Side-chain substitutions in a minibinder against an Oleiphilus HD domain-containing protein

A helical tyrosine, flanked by prolines and lying near a patch of acidic side chains, was the most distinctive residue of the site on the target, an HD domain-containing protein from Oleiphilus. A 71-residue minibinder was varied against this site, and each design was compared with the best so far, the incumbent. All structures and binding effects were computed, and would need experiments to confirm them.

Target sequence: MSEAIALKSIDELFSLFEQYGNEHYGEGVSQSLHMRQCATLAEQEDAGDALIAAALLHDIGHFHAYEHNANYEQDFHHERVGVTMLDTLFPKQITDPIRLHVAAKRYLCAKDDGYLNSLSEASKQSLAVQGGPMTEKQMRSFEQSNSFSNAIALRRYDDEGKKIDQGAAPLSYFRPLLERLIKN

Starting binder sequence: MSKEERDEVHEILRSAFRRFRRAGASREDLYEFLATMPDSVEAARERVRAFKRKIVRRDPRFADRLADLPE

Folding the sequences together gives this model.
Amino acid sequence: MSEAIALKSIDELFSLFEQYGNEHYGEGVSQSLHMRQCATLAEQEDAGDALIAAALLHDIGHFHAYEHNANYEQDFHHERVGVTMLDTLFPKQITDPIRLHVAAKRYLCAKDDGYLNSLSEASKQSLAVQGGPMTEKQMRSFEQSNSFSNAIALRRYDDEGKKIDQGAAPLSYFRPLLERLIKN
Amino acid sequence: MSKEERDEVHEILRSAFRRFRRAGASREDLYEFLATMPDSVEAARERVRAFKRKIVRRDPRFADRLADLPE
Repeated sequence: MSEAIALKSIDELFSLFEQYGNEHYGEGVSQSLHMRQCATLAEQEDAGDALIAAALLHDIGHFHAYEHNANYEQDFHHERVGVTMLDTLFPKQITDPIRLHVAAKRYLCAKDDGYLNSLSEASKQSLAVQGGPMTEKQMRSFEQSNSFSNAIALRRYDDEGKKIDQGAAPLSYFRPLLERLIKN
Repeated sequence: MSKEERDEVHEILRSAFRRFRRAGASREDLYEFLATMPDSVEAARERVRAFKRKIVRRDPRFADRLADLPE
């Protein structure tokens, strides 16, 4: 996969939503709708601004994959790609939960058999490529992360933000929030 | 819209959204409230008034909970 390039502005970031946001996330929702539903849910639950931004942006690495026609049968580490794209614009309070949200899935699969059992067969296969449910040692280490609580919260928004019959706030609603959060 | 006007619209909507959520508005109504971005401060204020009227009409118990918002 081509190396991701750090985004230079919110306008460039929003251009990716415009170009690739209509790609299918899955379950009948577009990539843009999914990400905006996650952020709108975080807003609804009084998440802090950094976590709302993280929810909006957490899947941005998929836009790089769409641009380069990535092979979805392999783990292309969209969370790491997304952090590379965002790292010059946003502080670690935003990017660390994004970096960890796949690990949060692996944690929840190990912690809660109901969560694991609810995954589709395709999602279970993706989980296996990503490393499977965490071991107990991995869970203890993950729980000590400074971003543990935010990564878990982000993952739960990620799980809920795929409702075919619900809208979401538009990108223009989130622009003032993102402008306030850009690194100086 | 100017940056200042965008910022004010955002604050109006966010403040109202939190009031509606605290009052017990449903997830579906809250998503609908934010589904479009008004193109002016006055449009944002009218959005808040119209949404309050809508949910109070459906459930009058909201009237007391939202009394500090204009109609």

In the starting model, binder residues H10, L13, L34 and M37 surrounded that tyrosine, Y173. The binder's first helix extended R14, R18 and R21 toward target E43, D46 and D49, while its second helix placed R27 against target E160 and L30 against target Q44.

(1) Once L13R and R18P were introduced, the predicted interaction weakened greatly, and the starting design remained the incumbent. Binder L13 had rested on target Y173, and binder R18 had formed salt bridges with target E43 and D46. The variant could not be placed reliably. A charge at a hydrophobic contact, or a proline interrupting the first helix's backbone hydrogen bonds, could have been responsible.

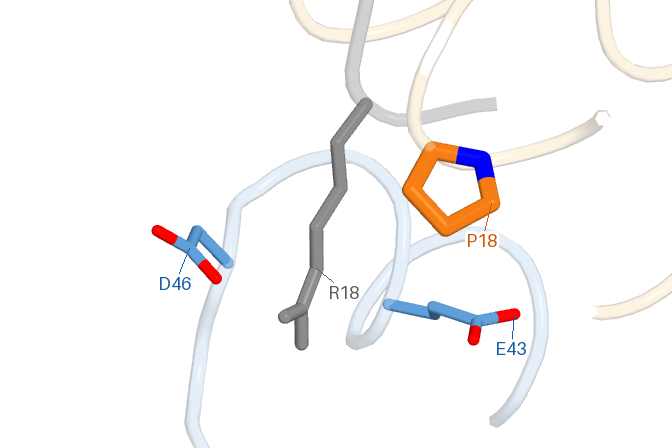
R18P is shown with target E43 and D46, with the old side chain gray, the new one orange and target residues blue, as in all close-ups. Throughout, dashed lines are the polar contacts of just the one model drawn; the description keeps to bonds found in a majority of the models.

(2) With V56I adopted, the target was predicted to be held about as tightly, and the incumbent stood. Neither valine nor the slightly larger isoleucine made a persistent target contact from this position in the third helix.

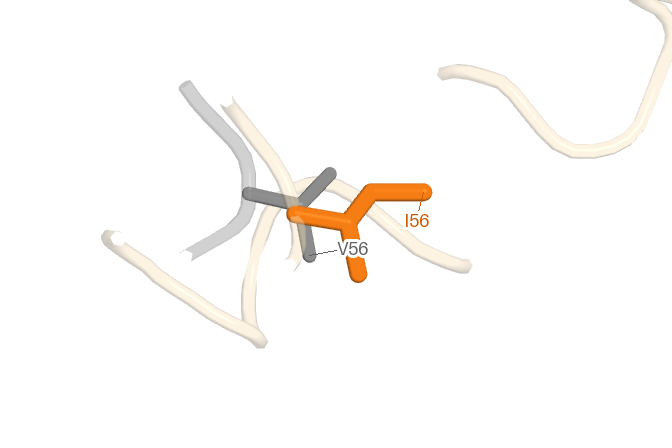
V56I is shown, with no target residue near enough to draw.

(3) In a word, the predicted effect of H10W with R27F was neutral, and neither was kept. Tryptophan retained the histidine's contacts with target Y173 and P176, reached L177 and R180, and hydrogen-bonded to the Y173 backbone. Binder position 27 exchanged its salt bridge with target E160 for packing against Q44. Elsewhere, binder K3 and E11 gained salt bridges, while binder L13 lost contact with target Y173. Gains and losses may have cancelled.

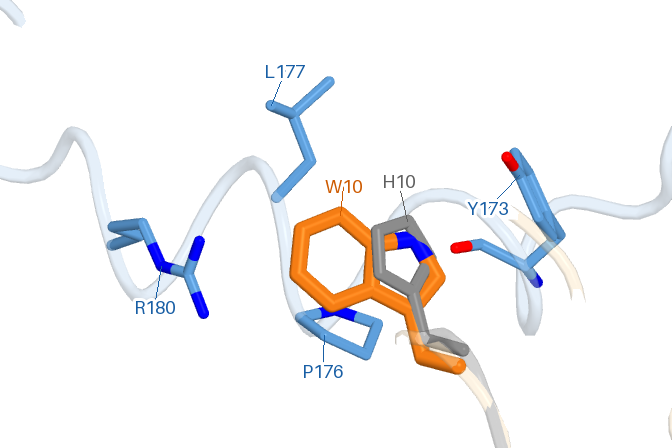
H10W is shown with target Y173, P176, L177 and R180.

(4) Introducing H10E and Y31F raised predicted binding, and this design became the incumbent. Binder E10 gave up the histidine's contact with target Y173 but stayed against P176 and formed a salt bridge with R180. Binder F31, lacking the tyrosine hydroxyl, kept target T40 and Q166 and traded G167 for Q37, L41 and A168. Binder R14 also settled against target Y173, although binder R18 lost both salt bridges. The new charge pair, the less polar ring or both could have supplied the gain.

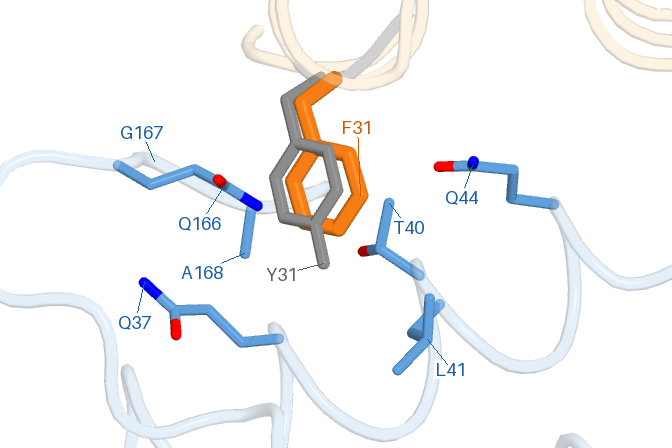
Y31F is shown with target Q37, T40, L41, Q44, Q166, G167 and A168.

(5) The binder bearing R14M and F17Y was predicted to engage the target less tightly than the incumbent did, and was discarded. Binder R14 had formed salt bridges with target E43 and D49, whereas the uncharged methionine lay against A169, P170 and Y173 in a shifted pose. At binder position 17, packing against target E43 and Q44 gave way to a hydrogen bond with Q44. Losing the salt bridges was a plausible cause, though the tyrosine may have contributed.

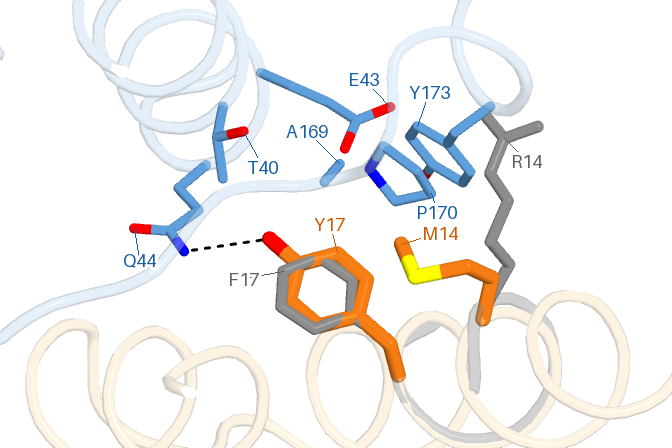
R14M and F17Y are shown with target T40, E43, Q44, A169, P170 and Y173, the old binder overlaid on the new pose.

(6) Once R14L and F17W were introduced, the modelled interaction weakened sharply, and both were dropped. No dependable binding geometry emerged, so new contacts could not be assigned. Leucine could not have reproduced the arginine's pairing with target E43 and D49, and tryptophan may have been too bulky where phenylalanine had met target E43 and Q44.

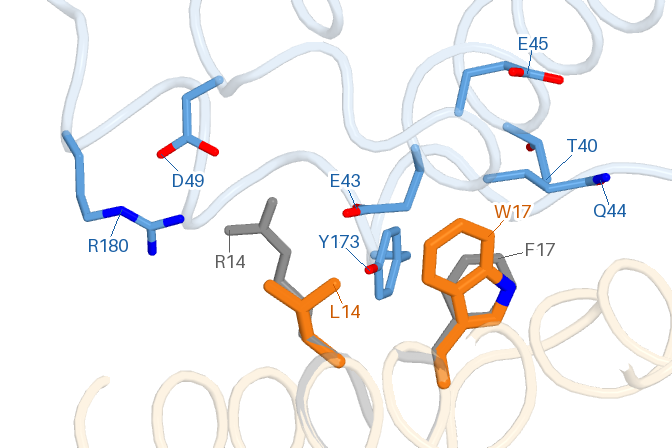
R14L and F17W are shown with target T40, E43, Q44, E45, D49, Y173 and R180, the variant overlaid on the earlier pose.

(7) With R6A adopted, the target was predicted to be held more tightly, and the substitution was carried forward. Binder R6 had pressed against target R175, bringing two positive charges together, whereas alanine only grazed target P176. The gain belonged to this substitution alone, and probably reflected relief of that repulsion by a small residue well suited to a helix.

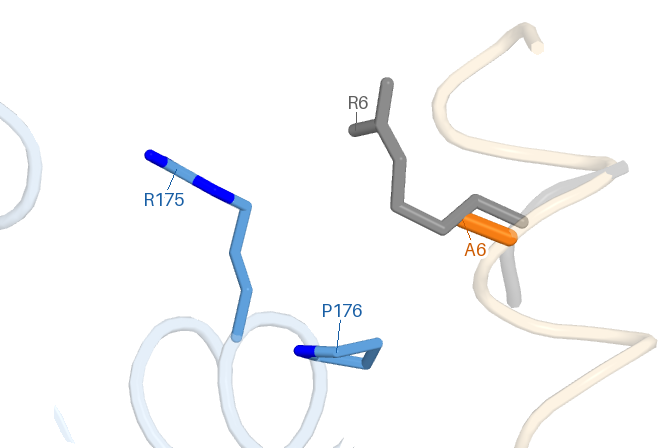
R6A is shown with target R175 and P176.

(8) Put briefly, the prediction for R14A with R21S was far worse, and the incumbent stood. Alanine still touched target Y173 but lacked the salt bridges to E43 and D49. Serine hydrogen-bonded to target Q44 without the packing that binder R21 had provided. The pose shifted, separating binder E10 from target P176 and R180, and binder L13 from target Y173. One or both arginines therefore seemed to hold the first helix in register.

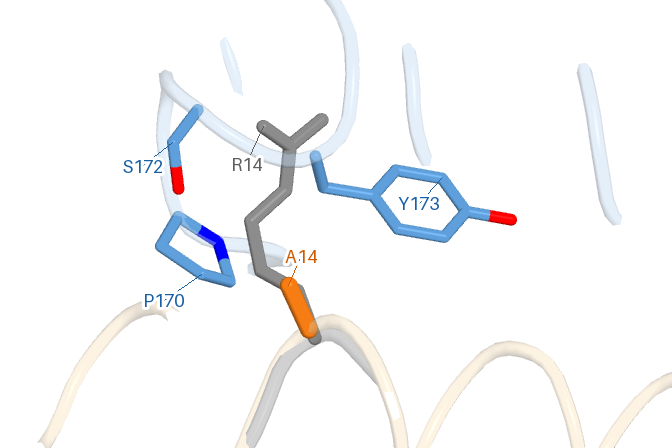
R14A is shown with target P170, S172 and Y173, the old binder overlaid on the new pose.

(9) Introducing D7S and R14Q lowered predicted binding greatly, and neither was retained. Serine removed a negative charge from beside target E179 and made no lasting contact. Glutamine lost the arginine's salt bridges and lay against target P170 in a different pose. Since easing a repulsion was unlikely to do harm, the loss of binder R14 was the likelier cause.

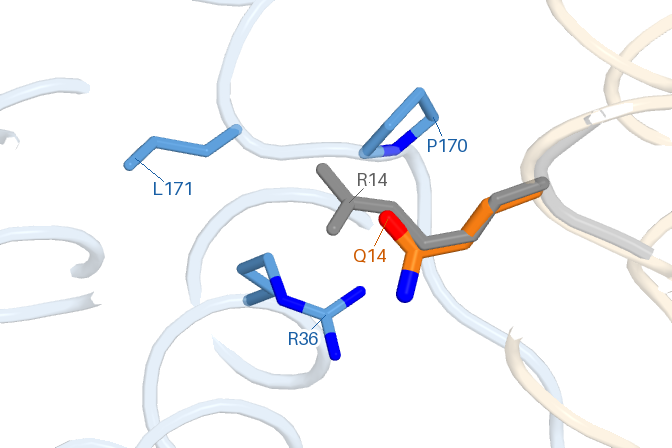
R14Q is shown with target R36, P170 and L171, the old binder overlaid on the new pose.

(10) The binder bearing K3A and L34T was predicted to engage the target far less tightly than the incumbent did, and was set aside. Binder K3 had only brushed target E179, while binder L34 had lain against target Y173. The variant's position on the target was uncertain. Placing a shorter, polar, β-branched residue in the second helix beside that ring seemed the more damaging change, although it was not tested alone.

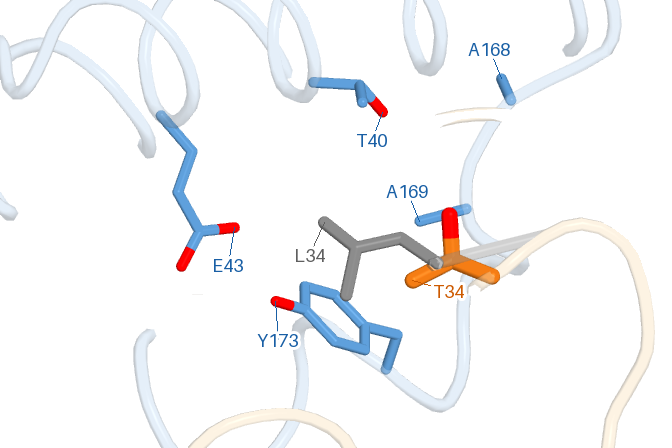
L34T is shown with target T40, E43, A168, A169 and Y173.

(11) Once D7R and M37F were introduced, the predicted interaction strengthened, giving a new incumbent. Binder R7 made only glancing contact with target P176, but the aspartate's like-charge approach to target E179 was gone, and binder K3 now rested against that glutamate. In the binder's loop, F37 met target S172 and Y173, as methionine had. Better charge balance, aromatic packing or both may have helped.

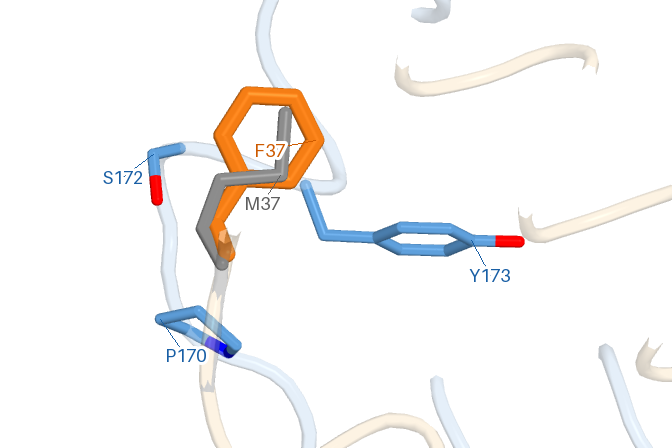
M37F is shown with target P170, S172 and Y173.

(12) With K3E and A35T adopted, the target was expected to be held more weakly, so the incumbent remained. Glutamate put a negative charge beside target E179, where lysine had rested. Threonine, like alanine, scarcely reached target A168 and P170, leaving repulsion as the more evident explanation.

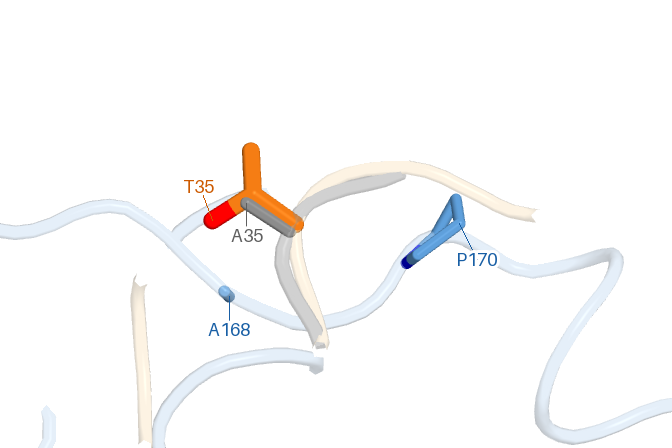
A35T is shown with target A168 and P170.

(13) In a word, the prediction for L13Y with F17Y was worse, and both were discarded. Binder Y13 kept the leucine's contact with target Y173, while binder Y17 stayed against target E43 and Q44 and added hydrogen bonds to E43. Binder R18 regained a salt bridge, but binder R14 lost its packing against target Y173, as did binder R21 and R27 against target Q44. The larger side chains may have displaced their neighbours at a cost that the new bonds did not repay.

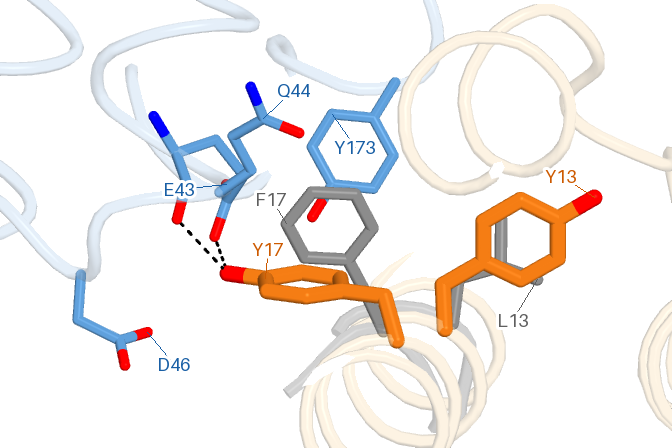
F17Y and L13Y are shown with target E43, Q44, D46 and Y173.

(14) Introducing A35S and F51W left predicted binding essentially intact, and neither was carried forward. Serine skimmed target A168 and P170, as alanine had, and also A169. Binder position 51, in the third helix, made no consistent contact with the target in either form. Small contact changes at binder E10, R14 and R27 had no apparent net effect.

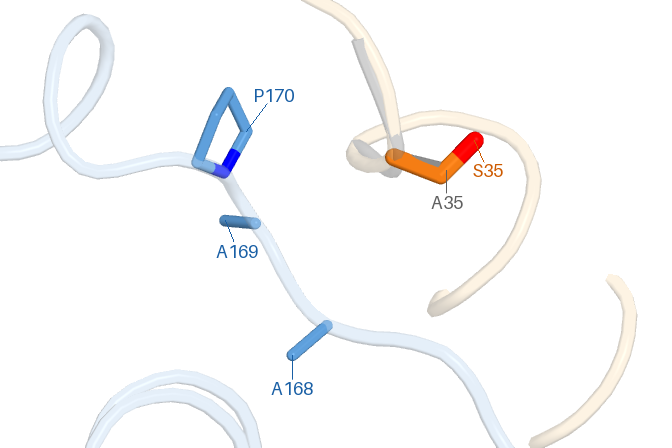
A35S is shown with target A168, A169 and P170.

(15) The binder bearing A50V was predicted to engage the target about as tightly as the incumbent did, and did not replace it. Neither residue at this third-helix position maintained contact with the target, and new contacts from binder R14 and R21 to target E43 brought no evident benefit.

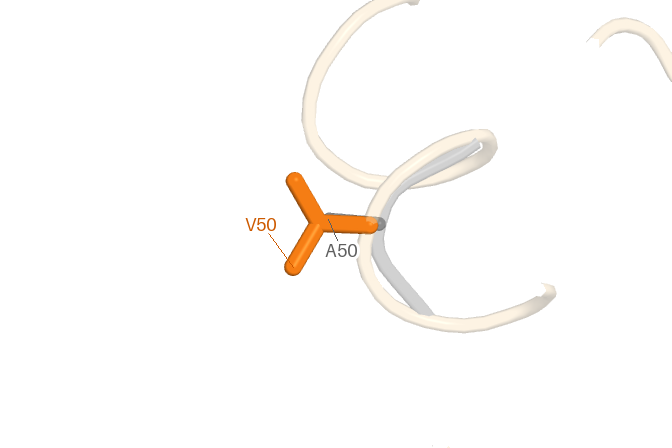
A50V is shown, with no target residue near enough to draw.

The best design overall was design 11, which carried R6A, D7R, H10E, Y31F and M37F. It was predicted to bind far better than the starting design, and its interface was modelled with confidence.

Final binder sequence: MSKEEAREVEEILRSAFRRFRRAGASREDLFEFLATFPDSVEAARERVRAFKRKIVRRDPRFADRLADLPE

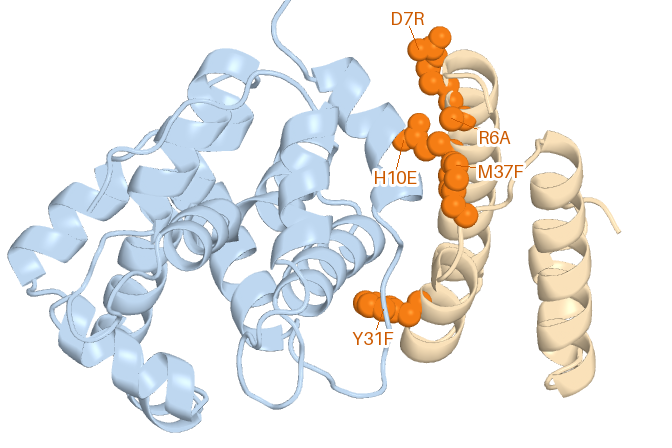
The whole final complex is shown with the target pale blue, the binder pale orange and the side chains that differ from the start as orange spheres.

The predictions favored a binder that enclosed target Y173 with hydrophobic side chains, here L13, L34 and F37, and matched the surrounding charges. Binder R14, paired with target E43 and D49, appeared central: every design that replaced it fared worse, although each carried a second substitution. Further salt bridges joined binder E10 to target R180, binder R21 to target D46, and binder R27 to target E45 and E160. Binder F17, L30 and F31 supplied nonpolar packing along the target helix bearing T40 to Q44. Near the binder's N-terminus, the favored arrangement was a small neutral residue at position 6, where arginine had met target R175, and basic residues at positions 3 and 7, where acids had approached target E179.

The predictions argued against those like-charge pairings and, with less certainty because the substitutions came in pairs, against proline in the first helix, polar replacements for binder L13 or L34, a larger aromatic at position 17 and a short side chain at position 21. Additional hydrogen bonds did not guarantee stronger predicted binding, and the substitutions tried in the third helix offered no gain.